The target is an Lrp/AsnC ligand binding domain-containing protein, or possibly one domain of it, and the binder is an antibody Fv.

Target sequence: MESLEAYILVNTESGKLWKVAEEALKIPGVKMAHAVTGEYDVIAYAEFPSIQDLERIIRVFQLIEGVVRTHTSIAIPTRLSEEH

Starting design: VH: QVQLVESGGGVVRPGRSLRLSCAASGFTVSDYLMNWVRQAPGKGLEWVAYINAKEDETYYRDSVKGRFTISRDDSKNTLYLQMNSLRTEDTAVYYCAREDLDRSDDGIFLAGMDVWGLGTTVTVSS VL: DIVMTQSPLSLSVTPGEPASISCRSSQSLLIYRGFSDLDWYLQKPGHSPQLLIYLASKRASGVPDRFSGSGSGTEYTLKISRVEAEDVGVYYCMQDRQWPHTFGQGTKLEIK

A model of the two together, with the target as the first chain:
């Protein structure tokens, strides 16, 4: 229960969004990566134990062929009350 | 093939400025993570500054923060280190170095500084 | 800052014999999935540094397999199974776990 979470929003070169999504899934800590419509081309979701790990994930993203820019949002957990 | 060549070193007095250049050939600087590493005479290696690929995010060792600026010019395929307010303890050989990825069945990882320049000497003395 | 401590600082080896260099970090260098953010570099006399090992145990391209790295957490070892004359130089470990990146103080390897 010590994972932090972030969303990594990616703009890619034309025609590269599927390749970037596939490569992103190979990065340790990235759990989901989707080509999307709208302002961004790929959205990835990552879990990691520390901010230093997030910084490492972003460094790897920057080296993926076709990545133009990344935007990272660290998740602030939504409180959910679950009762049994 | 792939090569990094530093230039711009020299002898200056404390308080002055120098701009180091690192010209890359055989690869595009903006596609890689780039570092400056220095080595004082007779001493070990010391990391100085870093710039990420694509998005000019930068980091510095504390002793140079606010005085040194790492940057690149993609049109010239060149990395820079602007060094202001130089001190005698900045005397060193300055190397630029490229960092790449390892792609393996285990995943994609950073692979360390695989290409280094030849170094340029900066001497700061009264 | 993570302090990297190398041992020994100087090593004199008969050609053909093994050598071992230790590196200890003041904090864990483990990253996600249990890899370690530890590199080894060799600086031959009069030359720029060259990468030998990354992620504690992976050999860089072109590095002979007589070089091997091991360790985890805070303790790491570089081994040379059979030292050759071209292995002379100063060996540095470096952590890339957090900013600022830091090197060990170096281990000078000489031939007897």

The site includes a helix carrying Asp53, Arg56, Arg59, Val60, Gln62 and Leu63. Around it lie helical Glu23 and Lys26, loop residues Pro28 and Pro49, and a strand bearing Val68 to Thr70. Target residues have no prefix, while H: and L: mark the binder's heavy and light chains, each numbered sequentially. All structures and all statements about binding here come from computation, not experiment. Each trial is compared with the reference, the best design so far, initially the starting one.

Trial 1 changes H:Glu99 to His in CDR-H3, and predicted binding is weaker. The glutamate forms a salt bridge with Arg59, which a mostly neutral histidine is unlikely to replace. The variant cannot be placed reliably on the target, so this explanation is an inference.

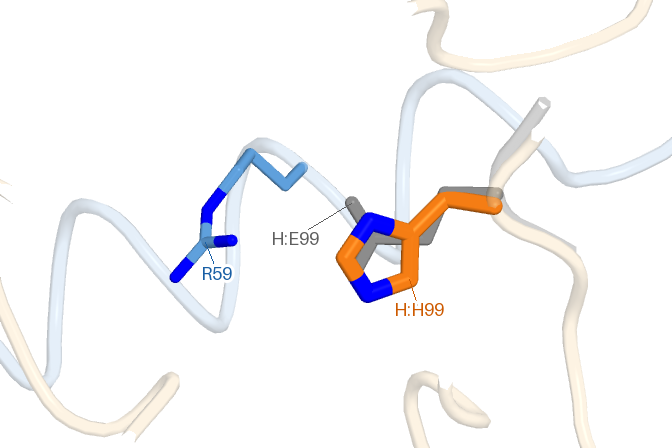
H:Glu99 to His beside Arg59, with the old side chain gray, the new one orange and the target blue. Throughout, dashed lines are the polar contacts of just the one model drawn; the text counts only contacts that most of the models share.

Trial 2 combines H:Leu33 to His, H:Glu55 to Gln and L:Asp96 to Ser, and underperforms badly in silico. In the reference, H:Leu33 rests against Arg59 and Leu63, H:Glu55 meets Arg69 and hydrogen-bonds to the Thr70 backbone, and L:Asp96 pairs with Arg59. Removing an acid from Arg59 is a plausible cost, but the new binding geometry is uncertain and no mutation is isolated.

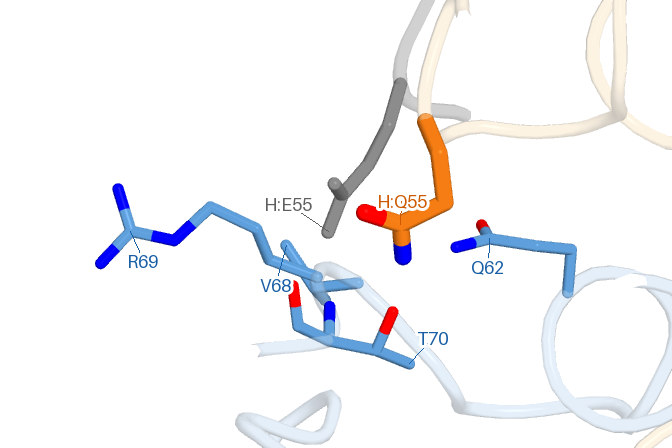
H:Glu55 to Gln, laid onto the reference pose, with Gln62, Val68, Arg69 and Thr70.

In trial 3, H:Leu101 to Gly is predicted to destabilize the complex severely. This CDR-H3 leucine covers Val60 and Leu63. No dependable pose emerges for glycine, which probably leaves that hydrophobic patch uncovered and loosens the loop.

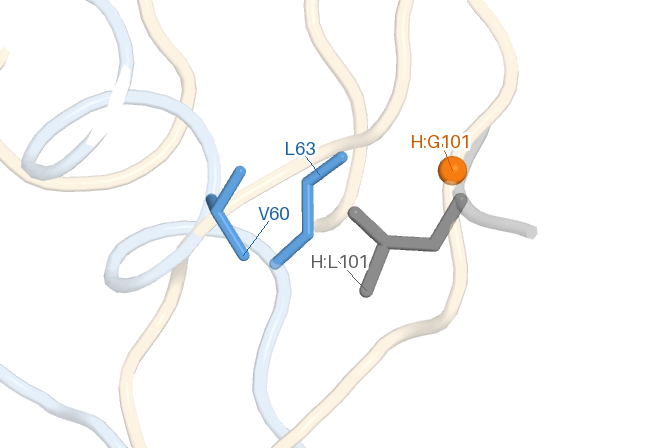
H:Leu101 to Gly, laid onto the reference pose, with Val60 and Leu63.

Trial 4 makes H:Ala53 to Pro, H:Leu101 to Ile and H:Arg103 to Glu, with little change in predicted binding. Proline keeps the Gln62 contact and adds Leu63, while isoleucine holds Val60 and Leu63 and reaches Ile64. The charge reversal trades a salt bridge with Glu23 for one with Lys26, leaving like charges close at Glu23. Gains and costs may cancel, and the reference stays.

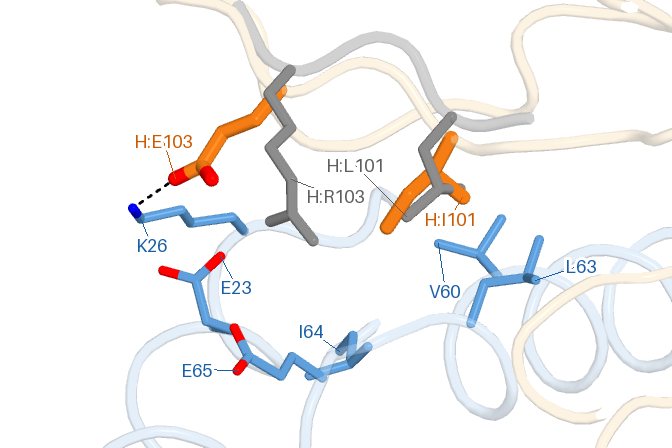
H:Leu101 to Ile and H:Arg103 to Glu, with Glu23, Lys26, Val60, Leu63 and Ile64.

Trial 5 brings H:Gly107 to Tyr, L:Asp96 to Asn and L:Arg97 to Gly, and performs on a par with the reference in silico. Tyrosine gains contact with Pro28. Asparagine keeps a backbone hydrogen bond to Arg59 but loses the salt bridge, and L:Gly97 gives up the links to Ser50 and Asp53. The bridges from H:Glu99 to Arg59 and L:Asp37 to Arg56 also vanish, while H:Arg103 gains a hydrogen bond to the Leu63 backbone. The contacts do not explain why such losses are tolerated. Nothing is carried forward.

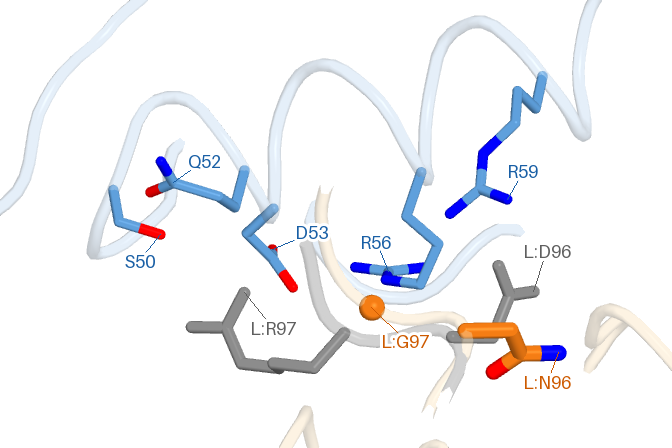
L:Arg97 to Gly and L:Asp96 to Asn, with Ser50, Gln52, Asp53, Arg56 and Arg59.

L:Arg33 to Met, in trial 6, leaves predicted binding about level and is not kept. Both side chains lie against Pro28, suggesting that this CDR-L1 contact needs no positive charge.

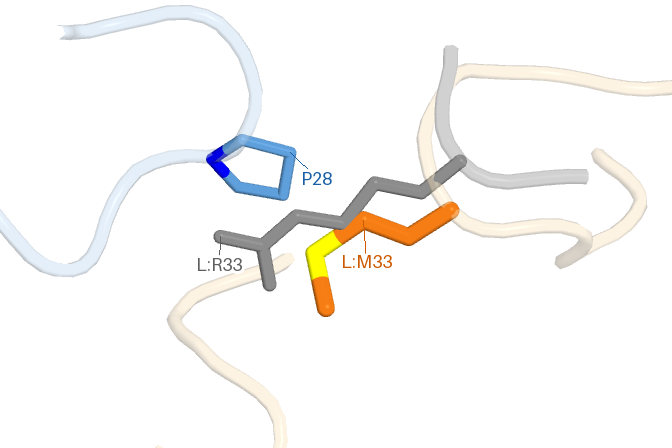
L:Arg33 to Met beside Pro28.

With H:Ile108 to Arg, L:Arg33 to Lys and L:Leu55 to Phe, the trial 7 variant is expected to be a far weaker binder. In the reference, H:Ile108 nestles among Glu23, Lys26 and Val60, its backbone hydrogen-bonded to that of Lys26. L:Arg33 meets Pro28, and L:Leu55 only grazes Arg56. A long cation beside Lys26 and Val60 seems the likeliest problem, although the pose is unresolved and the other mutations may contribute.

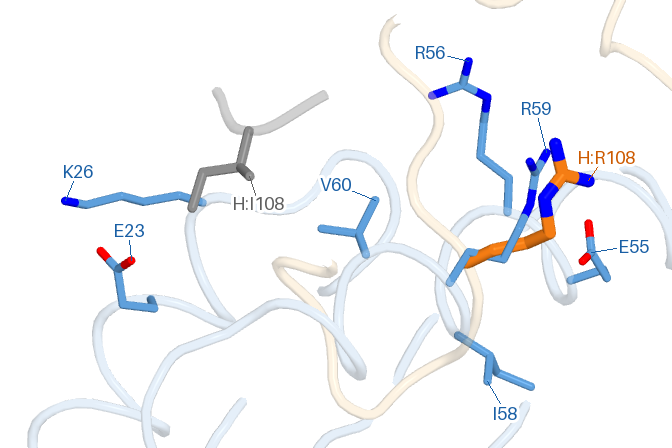
H:Ile108 to Arg, laid onto the reference pose, with Glu23, Lys26, Arg56, Arg59 and Val60.

Trial 8 tests H:Gly107 to Tyr alone, and the predicted effect is neutral. Glycine hardly reaches Lys26, whereas tyrosine leans on Pro28. That added contact apparently offers no net benefit, so glycine stays.

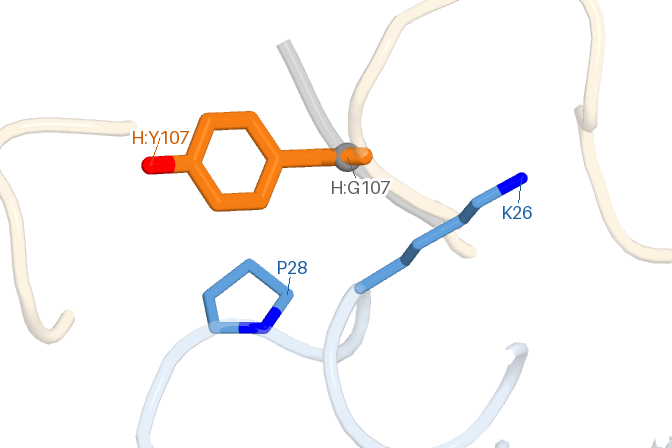
H:Gly107 to Tyr with Lys26 and Pro28.

Trial 9 changes L:Tyr32 to Leu in CDR-L1, and predicted binding is stronger. Tyrosine touches Pro28, Gly29 and Pro49, while leucine keeps just the prolines. Elsewhere, H:Lys54 gains contact with Val68. A smaller aliphatic side chain may fit the nonpolar proline rings better and let the Fv settle. This design becomes the reference.

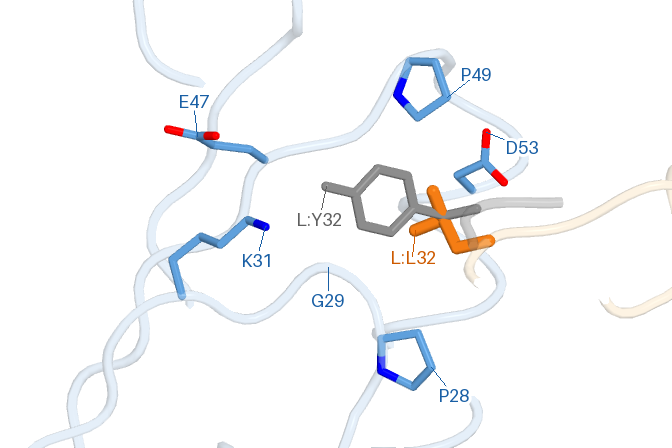
L:Tyr32 to Leu with Pro28, Gly29, Pro49 and neighbouring target residues.

In trial 10, H:Phe109 to Trp is expected neither to help nor to hurt. Either ring in this CDR-H3 position sits against Pro28, and L:Arg97 picks up a hydrogen bond to Ser50. There seems to be room for the larger ring, but the reference is unchanged.

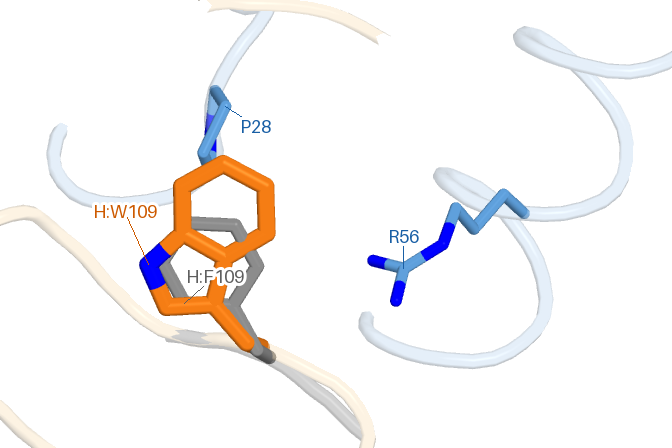
H:Phe109 to Trp with Pro28 and Arg56.

Trial 11 joins H:Leu33 to His, H:Phe109 to Trp and L:His101 to Phe, and outperforms the reference in silico by a wide margin. In CDR-H1, histidine preserves the Arg59 and Leu63 contacts, adds Gln62 and hydrogen-bonds to the Arg59 backbone, which leucine's side chain cannot do. Tryptophan stays on Pro28, and L:Phe101, like its predecessor, only brushes Arg59. H:Tyr50 switches from packing to hydrogen bonding with Arg59, and H:Lys54 exchanges its Val68 contact for a hydrogen bond to the Ile64 backbone.

The new histidine is an appealing explanation, but it is not isolated here and also appears in the unfavourable trial 2 combination. Tryptophan alone is neutral. All three mutations enter the new reference.

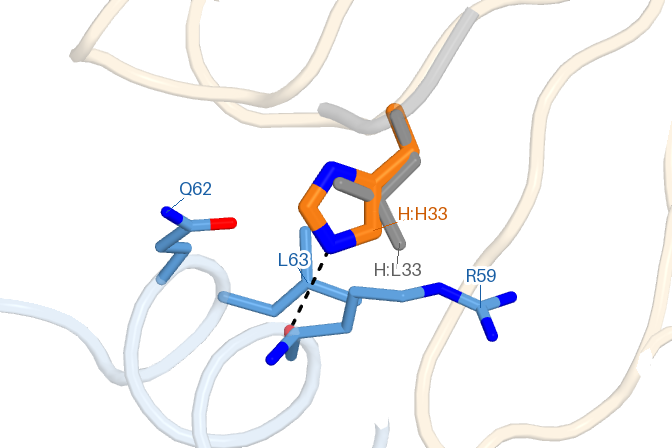
H:Leu33 to His with Arg59, Gln62 and Leu63.

H:His33 to Tyr, in trial 12, is expected to hurt greatly. Tyrosine retains histidine's contacts and even adds a hydrogen bond to Gln62. However, H:Asn52 and H:Ala53 lose touch with Gln62, and H:Lys54 loses its bond to that residue's backbone. The longer side chain may push CDR-H2 away, outweighing the local gain.

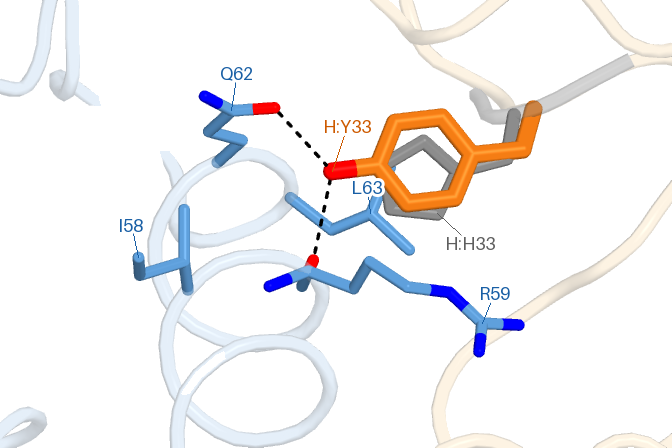
H:His33 to Tyr with Ile58, Arg59, Gln62 and Leu63.

Trial 13 makes H:Ile108 to Leu and roughly matches the reference in silico. Leucine maintains the Glu23, Lys26 and Val60 contacts and the backbone hydrogen bond, and extends to Ile27 and Ile64. The site appears to accept either aliphatic shape, and isoleucine is retained.

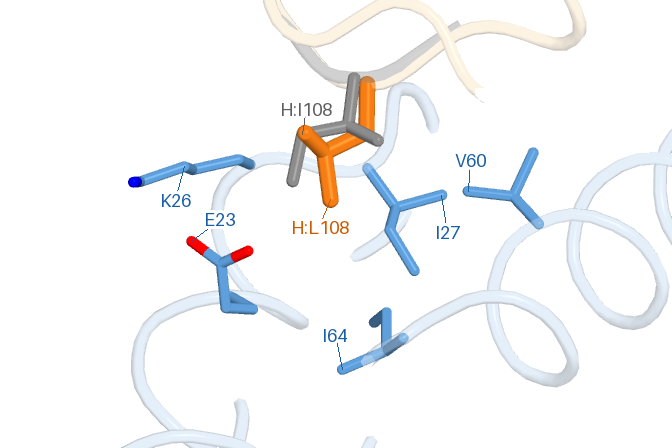
H:Ile108 to Leu with Glu23, Lys26, Ile27, Val60 and Ile64.

After H:Glu99 to Ser in trial 14, predicted binding is much weaker. Serine is short and uncharged, so it cannot reproduce the salt bridge with Arg59, and the variant has no trustworthy placement. Together with trial 1, this suggests a preference for an acid here.

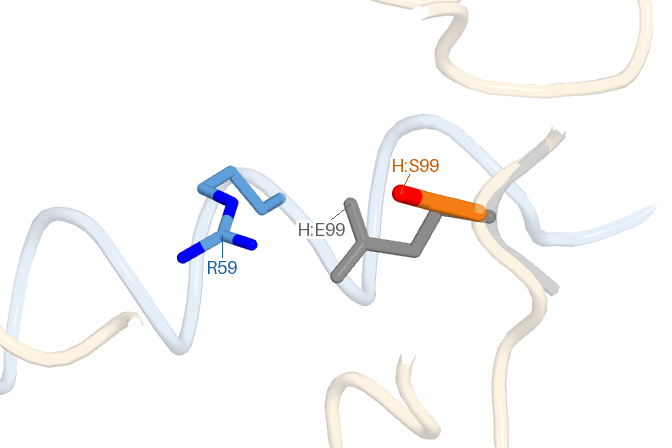
H:Glu99 to Ser, laid onto the reference pose, beside Arg59.

Trial 15 combines H:His33 to Ile, H:Glu55 to Gln and L:Trp99 to Lys, and is predicted to destabilize the complex. Isoleucine loses the Gln62 contact and the bond to the Arg59 backbone. Glutamine still engages Arg69 and Thr70 and adds a hydrogen bond to Gln62. Lysine forms a salt bridge with the target's Glu55, which tryptophan scarcely reaches, but brings positive charge near Arg59. H:Tyr50 and H:Glu99 both lose their bonds to that arginine. Disruption around Arg59 is the likely cost, though no single mutation can be blamed.

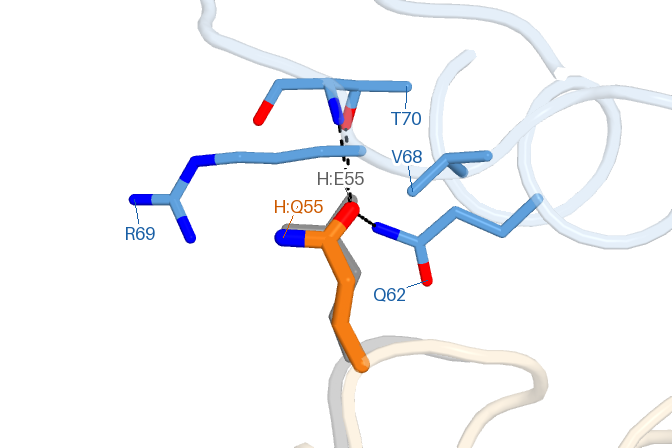
H:Glu55 to Gln with Gln62, Val68, Arg69 and Thr70.

Trial 16 changes L:Leu32 to Tyr, giving what is expected to be a much weaker binder. Leucine contacts Pro28 and Pro49, whereas the restored tyrosine only skims Pro28 in a shifted pose. This agrees with trial 9 and suggests that the bulkier ring fits these loops less well.

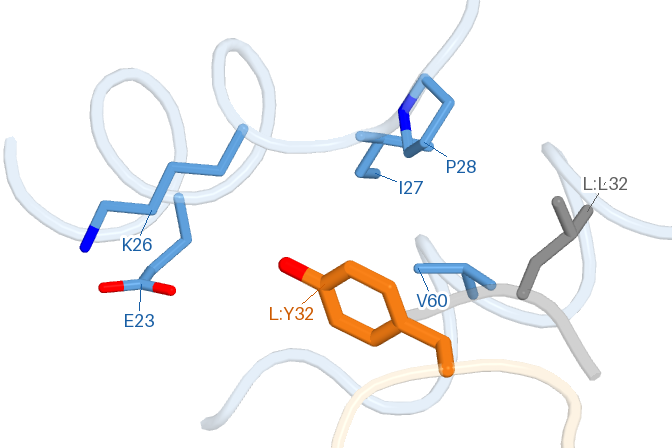
L:Leu32 to Tyr, with the reference binder laid onto the new pose, near Glu23, Lys26, Ile27, Pro28 and Val60.

The best design overall comes from trial 11 and carries L:Tyr32 to Leu, H:Leu33 to His, H:Phe109 to Trp and L:His101 to Phe. Its interface is modelled with confidence, and its predicted binding is far stronger than that of the starting design.

Final design: VH: QVQLVESGGGVVRPGRSLRLSCAASGFTVSDYHMNWVRQAPGKGLEWVAYINAKEDETYYRDSVKGRFTISRDDSKNTLYLQMNSLRTEDTAVYYCAREDLDRSDDGIWLAGMDVWGLGTTVTVSS VL: DIVMTQSPLSLSVTPGEPASISCRSSQSLLILRGFSDLDWYLQKPGHSPQLLIYLASKRASGVPDRFSGSGSGTEYTLKISRVEAEDVGVYYCMQDRQWPFTFGQGTKLEIK

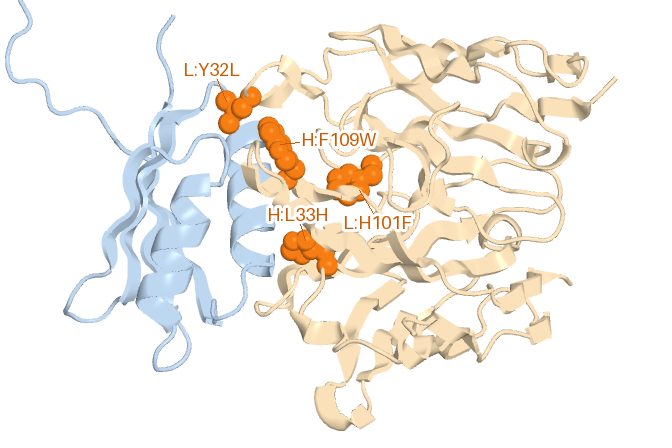
The final complex, with the target pale blue, the binder pale orange and side chains that differ from the start as orange spheres.

Against this target, the predictions favour a binder built around Arg59, with acids at H:Glu99 and L:Asp96 and hydrogen bonds from H:Tyr50 and a compact H:His33. Of those acids, only H:Glu99 is tested alone. Aliphatic side chains are favoured at H:Leu101 over Val60 and Leu63, at H:Ile108 beside Lys26 and Val60, and at L:Leu32 against Pro28 and Pro49. CDR-H2 completes the modelled interface along Gln62 to Thr70, while H:Gly107, H:Trp109 and L:Arg33 tolerate the alternatives tried.

The predictions argue against removing the H:Glu99 acid or the H:Leu101 side chain, and against tyrosine in place of H:His33 or L:Leu32. Combined mutations also suggest avoiding new positive charge near Arg59 or in place of H:Ile108. Extra contacts alone bring no reliable predicted gain, especially when they come at the expense of a neighbouring loop.